Designing a nanobody against a DUF2283 protein

The target was a DUF2283 domain-containing protein from Bacteria candidate phyla.

Target sequence: MKITYDKKVDAMYIKLNDKKPYHITKKVTDNVLVDYSKDGKVVGLEVLDASRNVVLPTKKEKISVESL

Starting nanobody, numbered sequentially along the chain: QVQLQESGGGLVQPGGSLRLSCIASGRTSEIYELGWFRQVPGKERTFVSGIKWIDMPEYYVNSVKGRFTISRDRAKNTVYLQMNSLKPEDTAVYYCAARGFFEPYEYWGQGTQVTVSS

The two are predicted to dock like this:
């Protein structure tokens, strides 16, 4: 899983699947888009106006992954 | 490689309209998104609007929402920026740019000047 922030666009991108090629993007809300593979798997998430909508991680911060 | 060429800039009065065009050539199947940026002298390029290449959802910065419309003509590999209700603060060099999936914007046109002045 890869997270990027494009400062020029103010968009956060999350790559959720590196095994399936990108096919199409759908707009869920004005600020949230989902990228899909051809077989309908989610391969990416995009948050626009990201500085106002999410807390952006820095390179110094750790991201936790927990099973519940 | 993707090549981009802008056109349609010019001088216009406040409240006027212009339509910018960006023709894409080369490996256009690599394009995930095309965007318009603008640059005022002495400042960094800032994002204006973007459109996904395949299914064409579009988005805009708040300062241009309701005034600018981005669109694509699939048959011509051309993206348009329709600029209505232009204001003096819209004066800038406008660039089109393109990026691949999960890539930064790496392909840029040469720019077209838009001037909004009485």
């Amino acid at each position: 899983m890869k997270i990027t922030y494009d400062k020029k666009v103010d968009a956060m991108y999350i790559k959720l699947n590196d095994k399936k090629p990108y096919h199409i993007t759908k707009k869920v809300t004005d600020n949230v888009l989902v990228d899909y593979s051809k077989d309908g798997k989610v391969v990416g998430l995009e948050v626009l106006d990201a500085s106002r909508n999410v807390v952006l991680p820095t390179k110094k911060e750790k991201i936790s992954v927990e099973s519940l | 490689q993707v090549q981009l060429q802008e056109s349609g800039g010019g001088l216009v009065q406040p409240g006027g309209s212009l339509r910018l065009s960006c023709i894409a050539s080369g490996r256009t199947s690599e394009i995930y998104e095309l965007g318009w940026f603008r640059q005022v002298p002495g400042k960094e390029r800032t994002f204006v609007s973007g459109i996904k290449w395949i299914d064409m959802p579009e988005y805009y910065v708040n300062s241009v929402k309701g005034r600018f419309t981005i669109s694509r003509d699939r048959a011509k590999n051309t993206v348009y920026l329709q600029m209505n209700s232009l204001k003096p603060e819209d004066t800038a060099v406008y660039y089109c740019a393109a990026r691949g999936f999960f890539e930064p914007y790496e392909y840029w046109g040469q720019g077209t000047q838009v001037t909004v002045s009485s």

All structures and binding outcomes here were computed, and would need experiments to confirm them.

The first design put Tyr32Phe + Lys52Arg + Phe101Asp + Phe102Tyr in the binder, and was predicted to bind more poorly than the starting sequence, which remained the reference. No reliable pose emerged. Binder Tyr32 had hydrogen-bonded to target Asp35 and Glu46, and binder Phe101 had rested against target Tyr22, Asp35 and Val43. Removing a hydroxyl and adding an acid near those carboxylates may have hurt.

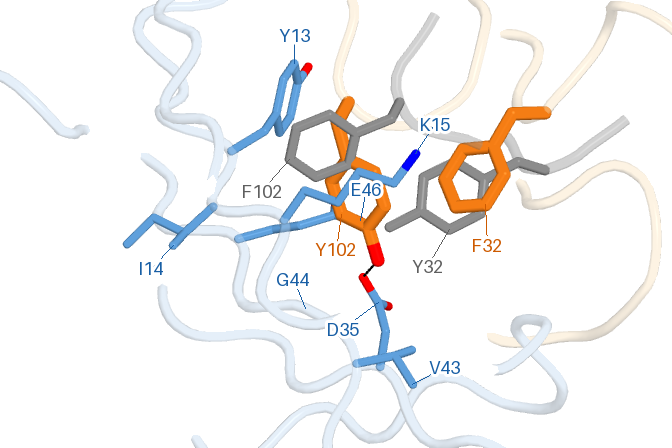
Phe102Tyr and Tyr32Phe, with old side chains in gray, new ones in orange, and target residues including Tyr13, Asp35 and Glu46 in blue. Throughout, dashed lines are the polar contacts of just the one model drawn; a bond that most other predictions lack is treated as absent in the text.

Glu33His + Asp55Ile + Phe101Arg + Phe102Ile was expected to weaken the complex greatly, and the binder could not be placed with confidence. Its Phe102 had covered target Lys2, Thr4, Tyr13, Ile14 and Lys15, so losing both neighboring rings plausibly removed much of the packing against the target's strands.

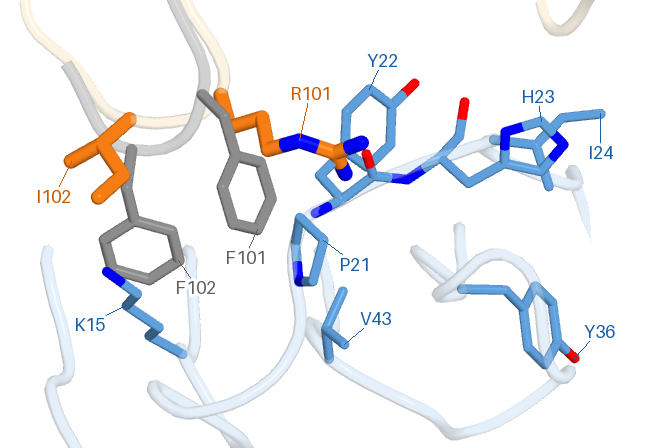
Phe102Ile and Phe101Arg, laid onto the earlier pose near target Lys15, Tyr22 and Val43.

Variant Glu33Thr + Ile54Lys + Glu58Asp + Phe102Tyr behaved as an improved binder in the predictions and became the reference. In the binder, Thr33 removed a negative charge close to target Glu46, Lys54 turned a glancing contact into a hydrogen bond with the target's His23 backbone, and Asp58 added a salt bridge to target Lys27. Binder Tyr102 still lay against target Thr4, Tyr13 and Lys15. Better charge matching may explain the gain, though no substitution was isolated.

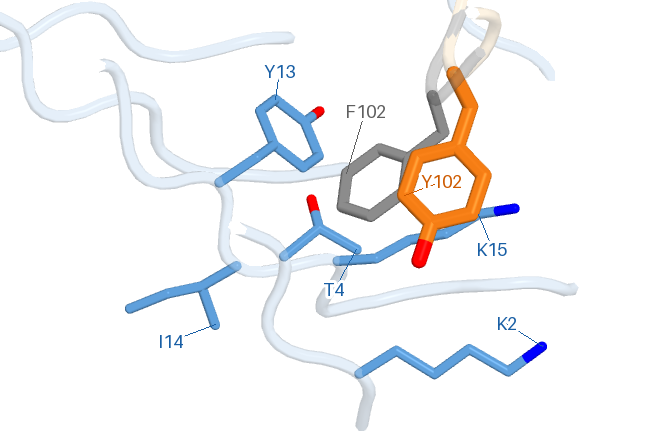
Phe102Tyr beside target Thr4, Tyr13 and Lys15.

Against the target, Lys54Asn + Pro57His + Phe101Tyr made for about the same predicted binding, so the reference stayed. Binder Asn54 preserved the bond to target His23. Binder Tyr101 gained a hydrogen bond to target Tyr13, perhaps offsetting lost salt bridges to target Lys26 and Lys27.

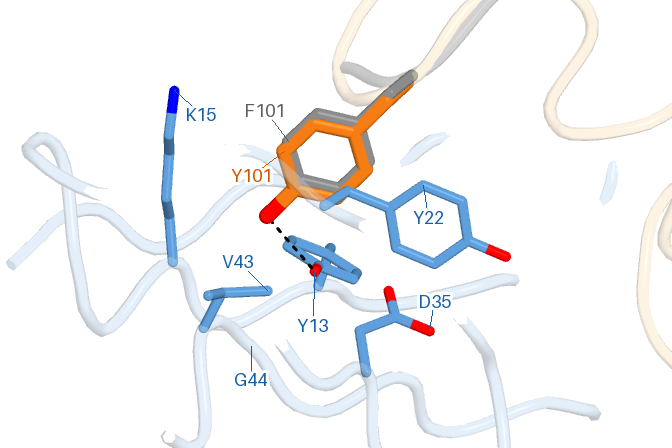
Phe101Tyr among target Tyr13, Tyr22 and Val43.

With Lys52Ser + Asp55Gln + Asp58Trp + Phe101Met, the modelled interaction was severely undermined, leaving no dependable pose. Binder Lys52, Asp55 and Asp58 had formed salt bridges with target Glu46, Lys26 and Lys27, respectively. Their neutral replacements could not, which probably contributed.

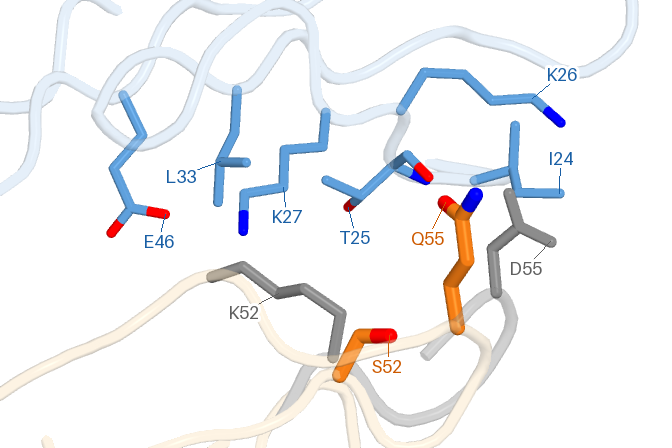
Asp55Gln and Lys52Ser, laid onto the earlier pose near target Thr25, Lys26 and Glu46.

Asp55Ala alone gave a poorer predicted binder than the reference. The aspartate had touched target Ile24 and paired with target Lys26, whereas alanine sat against target Thr25. Binder Lys54 also traded its bond to target His23 for other contacts, suggesting that the aspartate helped position this loop.

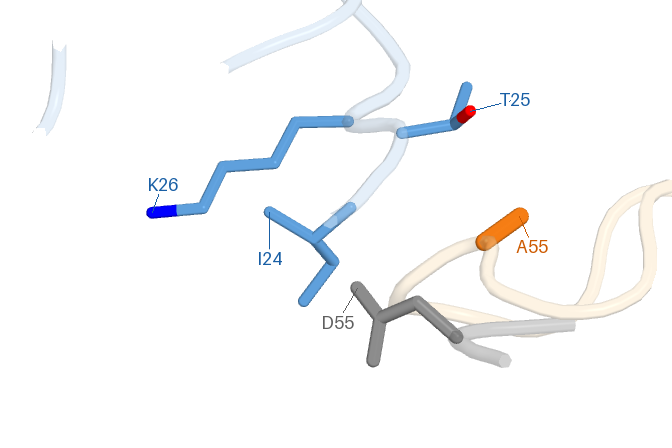
Asp55Ala beside target Ile24, Thr25 and Lys26.

Asp55Met was expected to weaken the complex too. Methionine reached target Thr25, Lys27 and Leu33, but the salt bridge and the neighboring bond to target His23 again disappeared. Extra nonpolar contact apparently could not replace a short, charged side chain.

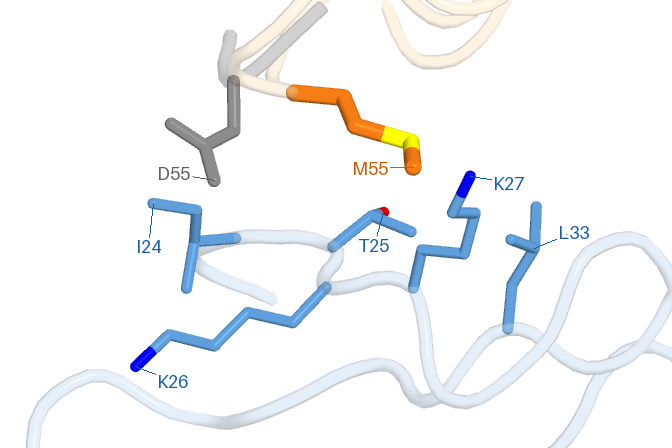
Asp55Met with target Thr25, Lys26, Lys27 and Leu33.

Variant Pro104Ser behaved as a compromised binder in the calculations. Neither residue made steady contact with the target. Binder Asp55 lost its salt bridge to target Lys26, but an earlier design had lost that without a net cost, so the contacts did not readily explain this result.

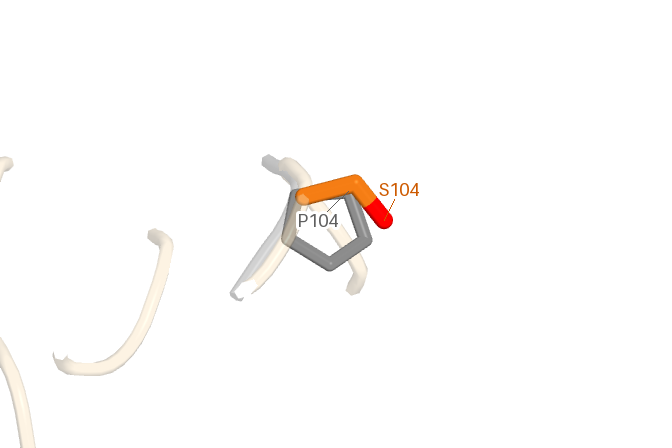
Pro104Ser, with no target residue close enough to draw.

Pro57Val + Tyr59Phe + Tyr105Phe made for a better predicted binder and was carried forward as the reference. Binder Val57 touched target Lys27, binder Phe59 stayed on target Leu48 without the old bond to the Asp49 backbone, and binder Phe105 settled onto target Val9, which tyrosine had only grazed. Binder Asp55 exchanged its salt bridge for a hydrogen bond to the target's Thr25 backbone. Nonpolar rings may suit the target's leucine and valine, but the credit belonged to the group.

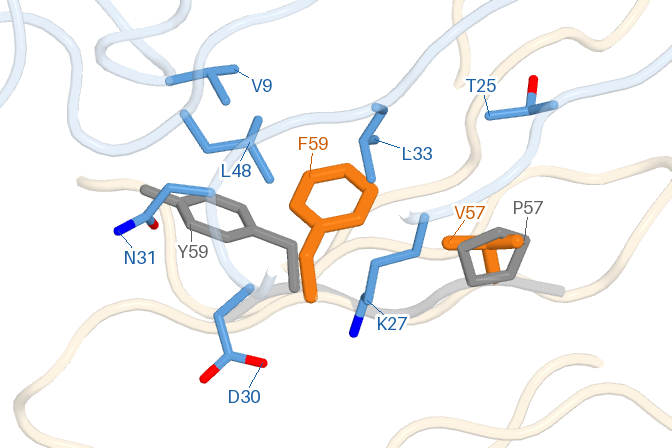
Tyr59Phe and Pro57Val near target Lys27, Leu33 and Leu48.

With Asp55Ala + Phe101Asp + Phe105Tyr, the computed interaction was undermined. Binder Asp101 gained a salt bridge to target Lys15 but gave up the ring's packing against target Tyr13, Tyr22 and Val43, while binder Tyr105 still touched target Val9. Asp55Ala had already been unfavorable alone and may account for part of the loss.

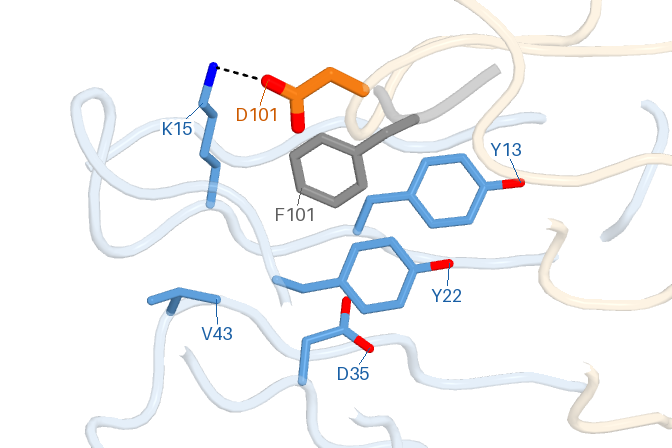
Phe101Asp among target Tyr13, Lys15, Tyr22 and Val43.

Tyr32Phe + Phe101Asp + Glu103Leu in the binder gave far poorer predicted binding. Binder Phe32 kept its contact with target Tyr22 but had no hydroxyl for target Asp35. Binder Asp101 again paired with target Lys15, and binder Leu103 only brushed target Asp6. The new charge pair seemed a poor exchange for the lost hydrogen bond and aromatic packing.

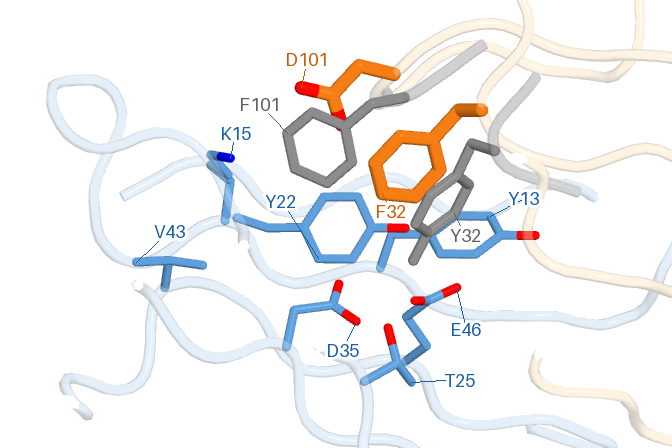
Tyr32Phe and Phe101Asp near target Lys15, Tyr22 and Asp35.

Tyr32Trp + Lys54Asn + Asp55Phe + Phe101Ile was expected to weaken the complex sharply, and its pose was uncertain. Binder Tyr32 and Asp55 had hydrogen-bonded to target Asp35 and the target's Thr25 backbone, respectively. Bulkier replacements may have disrupted both sites.

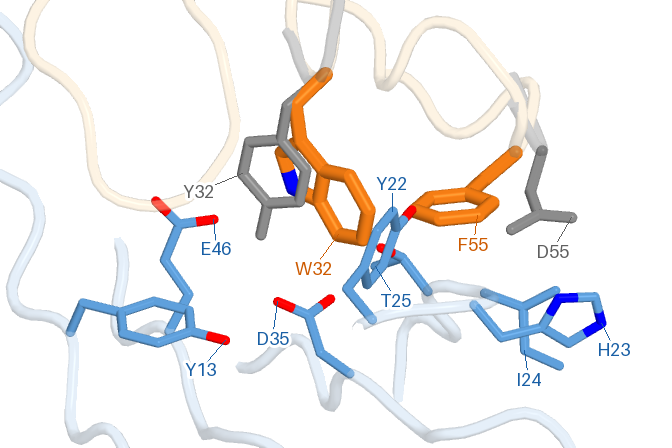
Tyr32Trp and Asp55Phe, laid onto the earlier pose near target Tyr22, Thr25 and Asp35.

Variant Tyr32Phe + Lys52Ile + Asp55Ile behaved as a badly compromised binder in the modelling, with no trustworthy placement. Each substitution removed a polar group, and the former partners were target Asp35, Glu46 and the Thr25 backbone. This surface probably needed bonds that hydrocarbon side chains cannot supply.

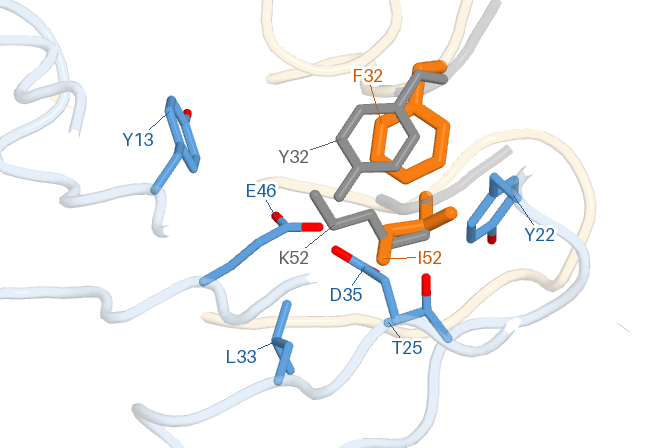
Tyr32Phe and Lys52Ile near target Thr25, Asp35 and Glu46.

Against the target, Asp55Glu + Phe59Leu + Arg99Ile + Phe101Leu made for a much worse predicted binder, whose contacts could not be assigned reliably. Binder Arg99 had paired with target Glu46, which isoleucine cannot do. The two leucines may also have covered less of the nonpolar surface around target Leu48 and Val43 than the rings had.

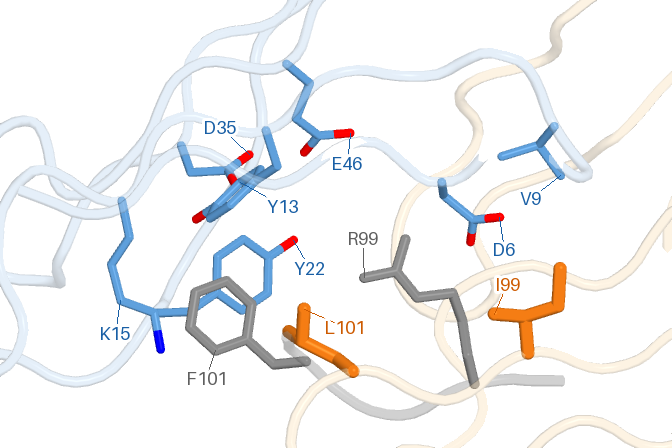
Phe101Leu and Arg99Ile near target Tyr13, Tyr22 and Glu46.

With Tyr32Leu + Lys54Ile + Asp58Glu + Tyr102Lys, the predicted interaction was heavily undermined, and no convincing pose was found. The binder lost the side chains that had hydrogen-bonded to target Asp35 and His23. It also carried a positive charge where a ring had lain against target Lys2 and Lys15, a possible source of repulsion.

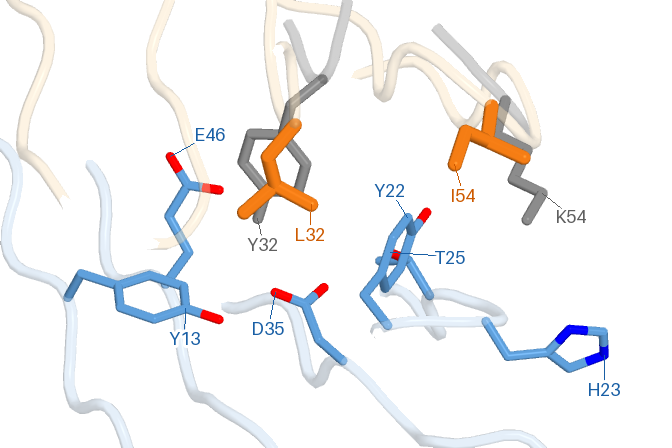
Tyr32Leu and Lys54Ile near target Tyr22, His23 and Asp35.

Lys52Arg alone gave a better predicted binder and became the reference. Lysine had touched target Thr25 and paired with target Glu46. Arginine kept both contacts, adding a hydrogen bond to that threonine and a salt bridge to target Asp35. Its broad guanidinium group appeared well suited to spanning the two acids. Binder Val57 and Phe59 also gained packing against target Thr25 and Leu33, respectively.

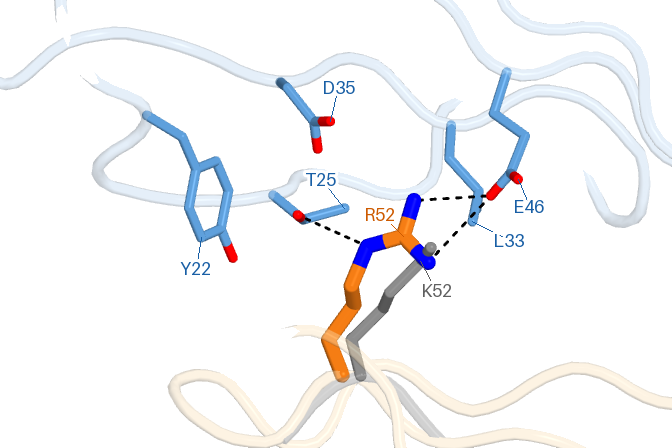
Lys52Arg with target Thr25, Asp35 and Glu46.

Asp55Val + Asp58Ser + Phe101Ile + Phe105Trp was expected to weaken the complex greatly. The pose shifted: binder Ser58 lost hold of target Lys27, binder Trp105 left target Val9 and only skimmed Lys8, and binder Arg52 parted from target Thr25. Binder Ile101 still met target Tyr13 and Tyr22, so the damage was plausibly spread across several sites.

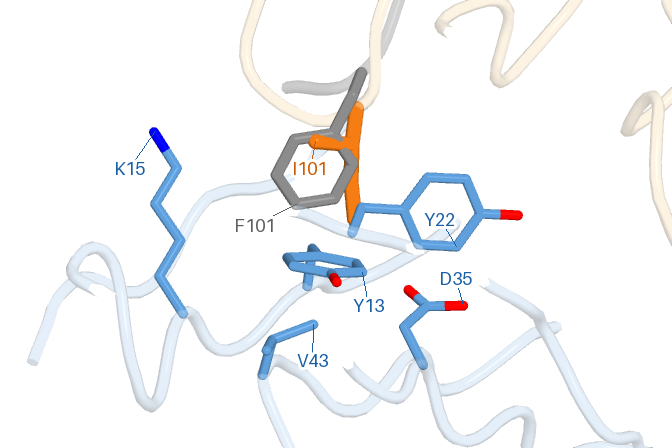
Phe101Ile among target Tyr13, Tyr22 and Asp35.

The best design overall carried Glu33Thr + Lys52Arg + Ile54Lys + Pro57Val + Glu58Asp + Tyr59Phe + Phe102Tyr + Tyr105Phe. It was predicted to bind far better than the start, with moderate confidence in its modelled interface.

Final sequence: QVQLQESGGGLVQPGGSLRLSCIASGRTSEIYTLGWFRQVPGKERTFVSGIRWKDMVDFYVNSVKGRFTISRDRAKNTVYLQMNSLKPEDTAVYYCAARGFYEPFEYWGQGTQVTVSS

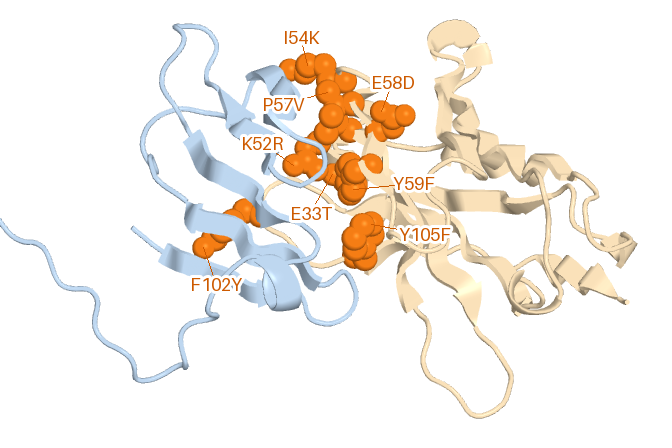
The final complex, with the target in pale blue, the binder in pale orange and side chains that differ from the start as orange spheres.

The predictions favored a binder that matched the target's charges. The target's Asp35 and Glu46 were met by binder Arg52, Arg99 and the Tyr32 hydroxyl, with a neutral residue at binder position 33. Along the target strand from His23 to Lys27, the favored binder residues were a hydrogen-bonding side chain at 54 and aspartates at 55 and 58. Of these preferences, only Arg52 and Asp55 were supported by single substitutions.

Around those polar contacts, the predictions favored aromatic binder residues: Phe59 on target Leu33 and Leu48, Phe101 on target Tyr13, Tyr22 and Val43, Tyr102 on target Thr4, Tyr13 and Lys15, and Phe37, Phe47 and Phe105 around target Val9. They argued against replacing binder Asp55 or Pro104. Designs that replaced binder Tyr32 or removed the ring at 101 or 102 also consistently fared worse, although those changes always came with others.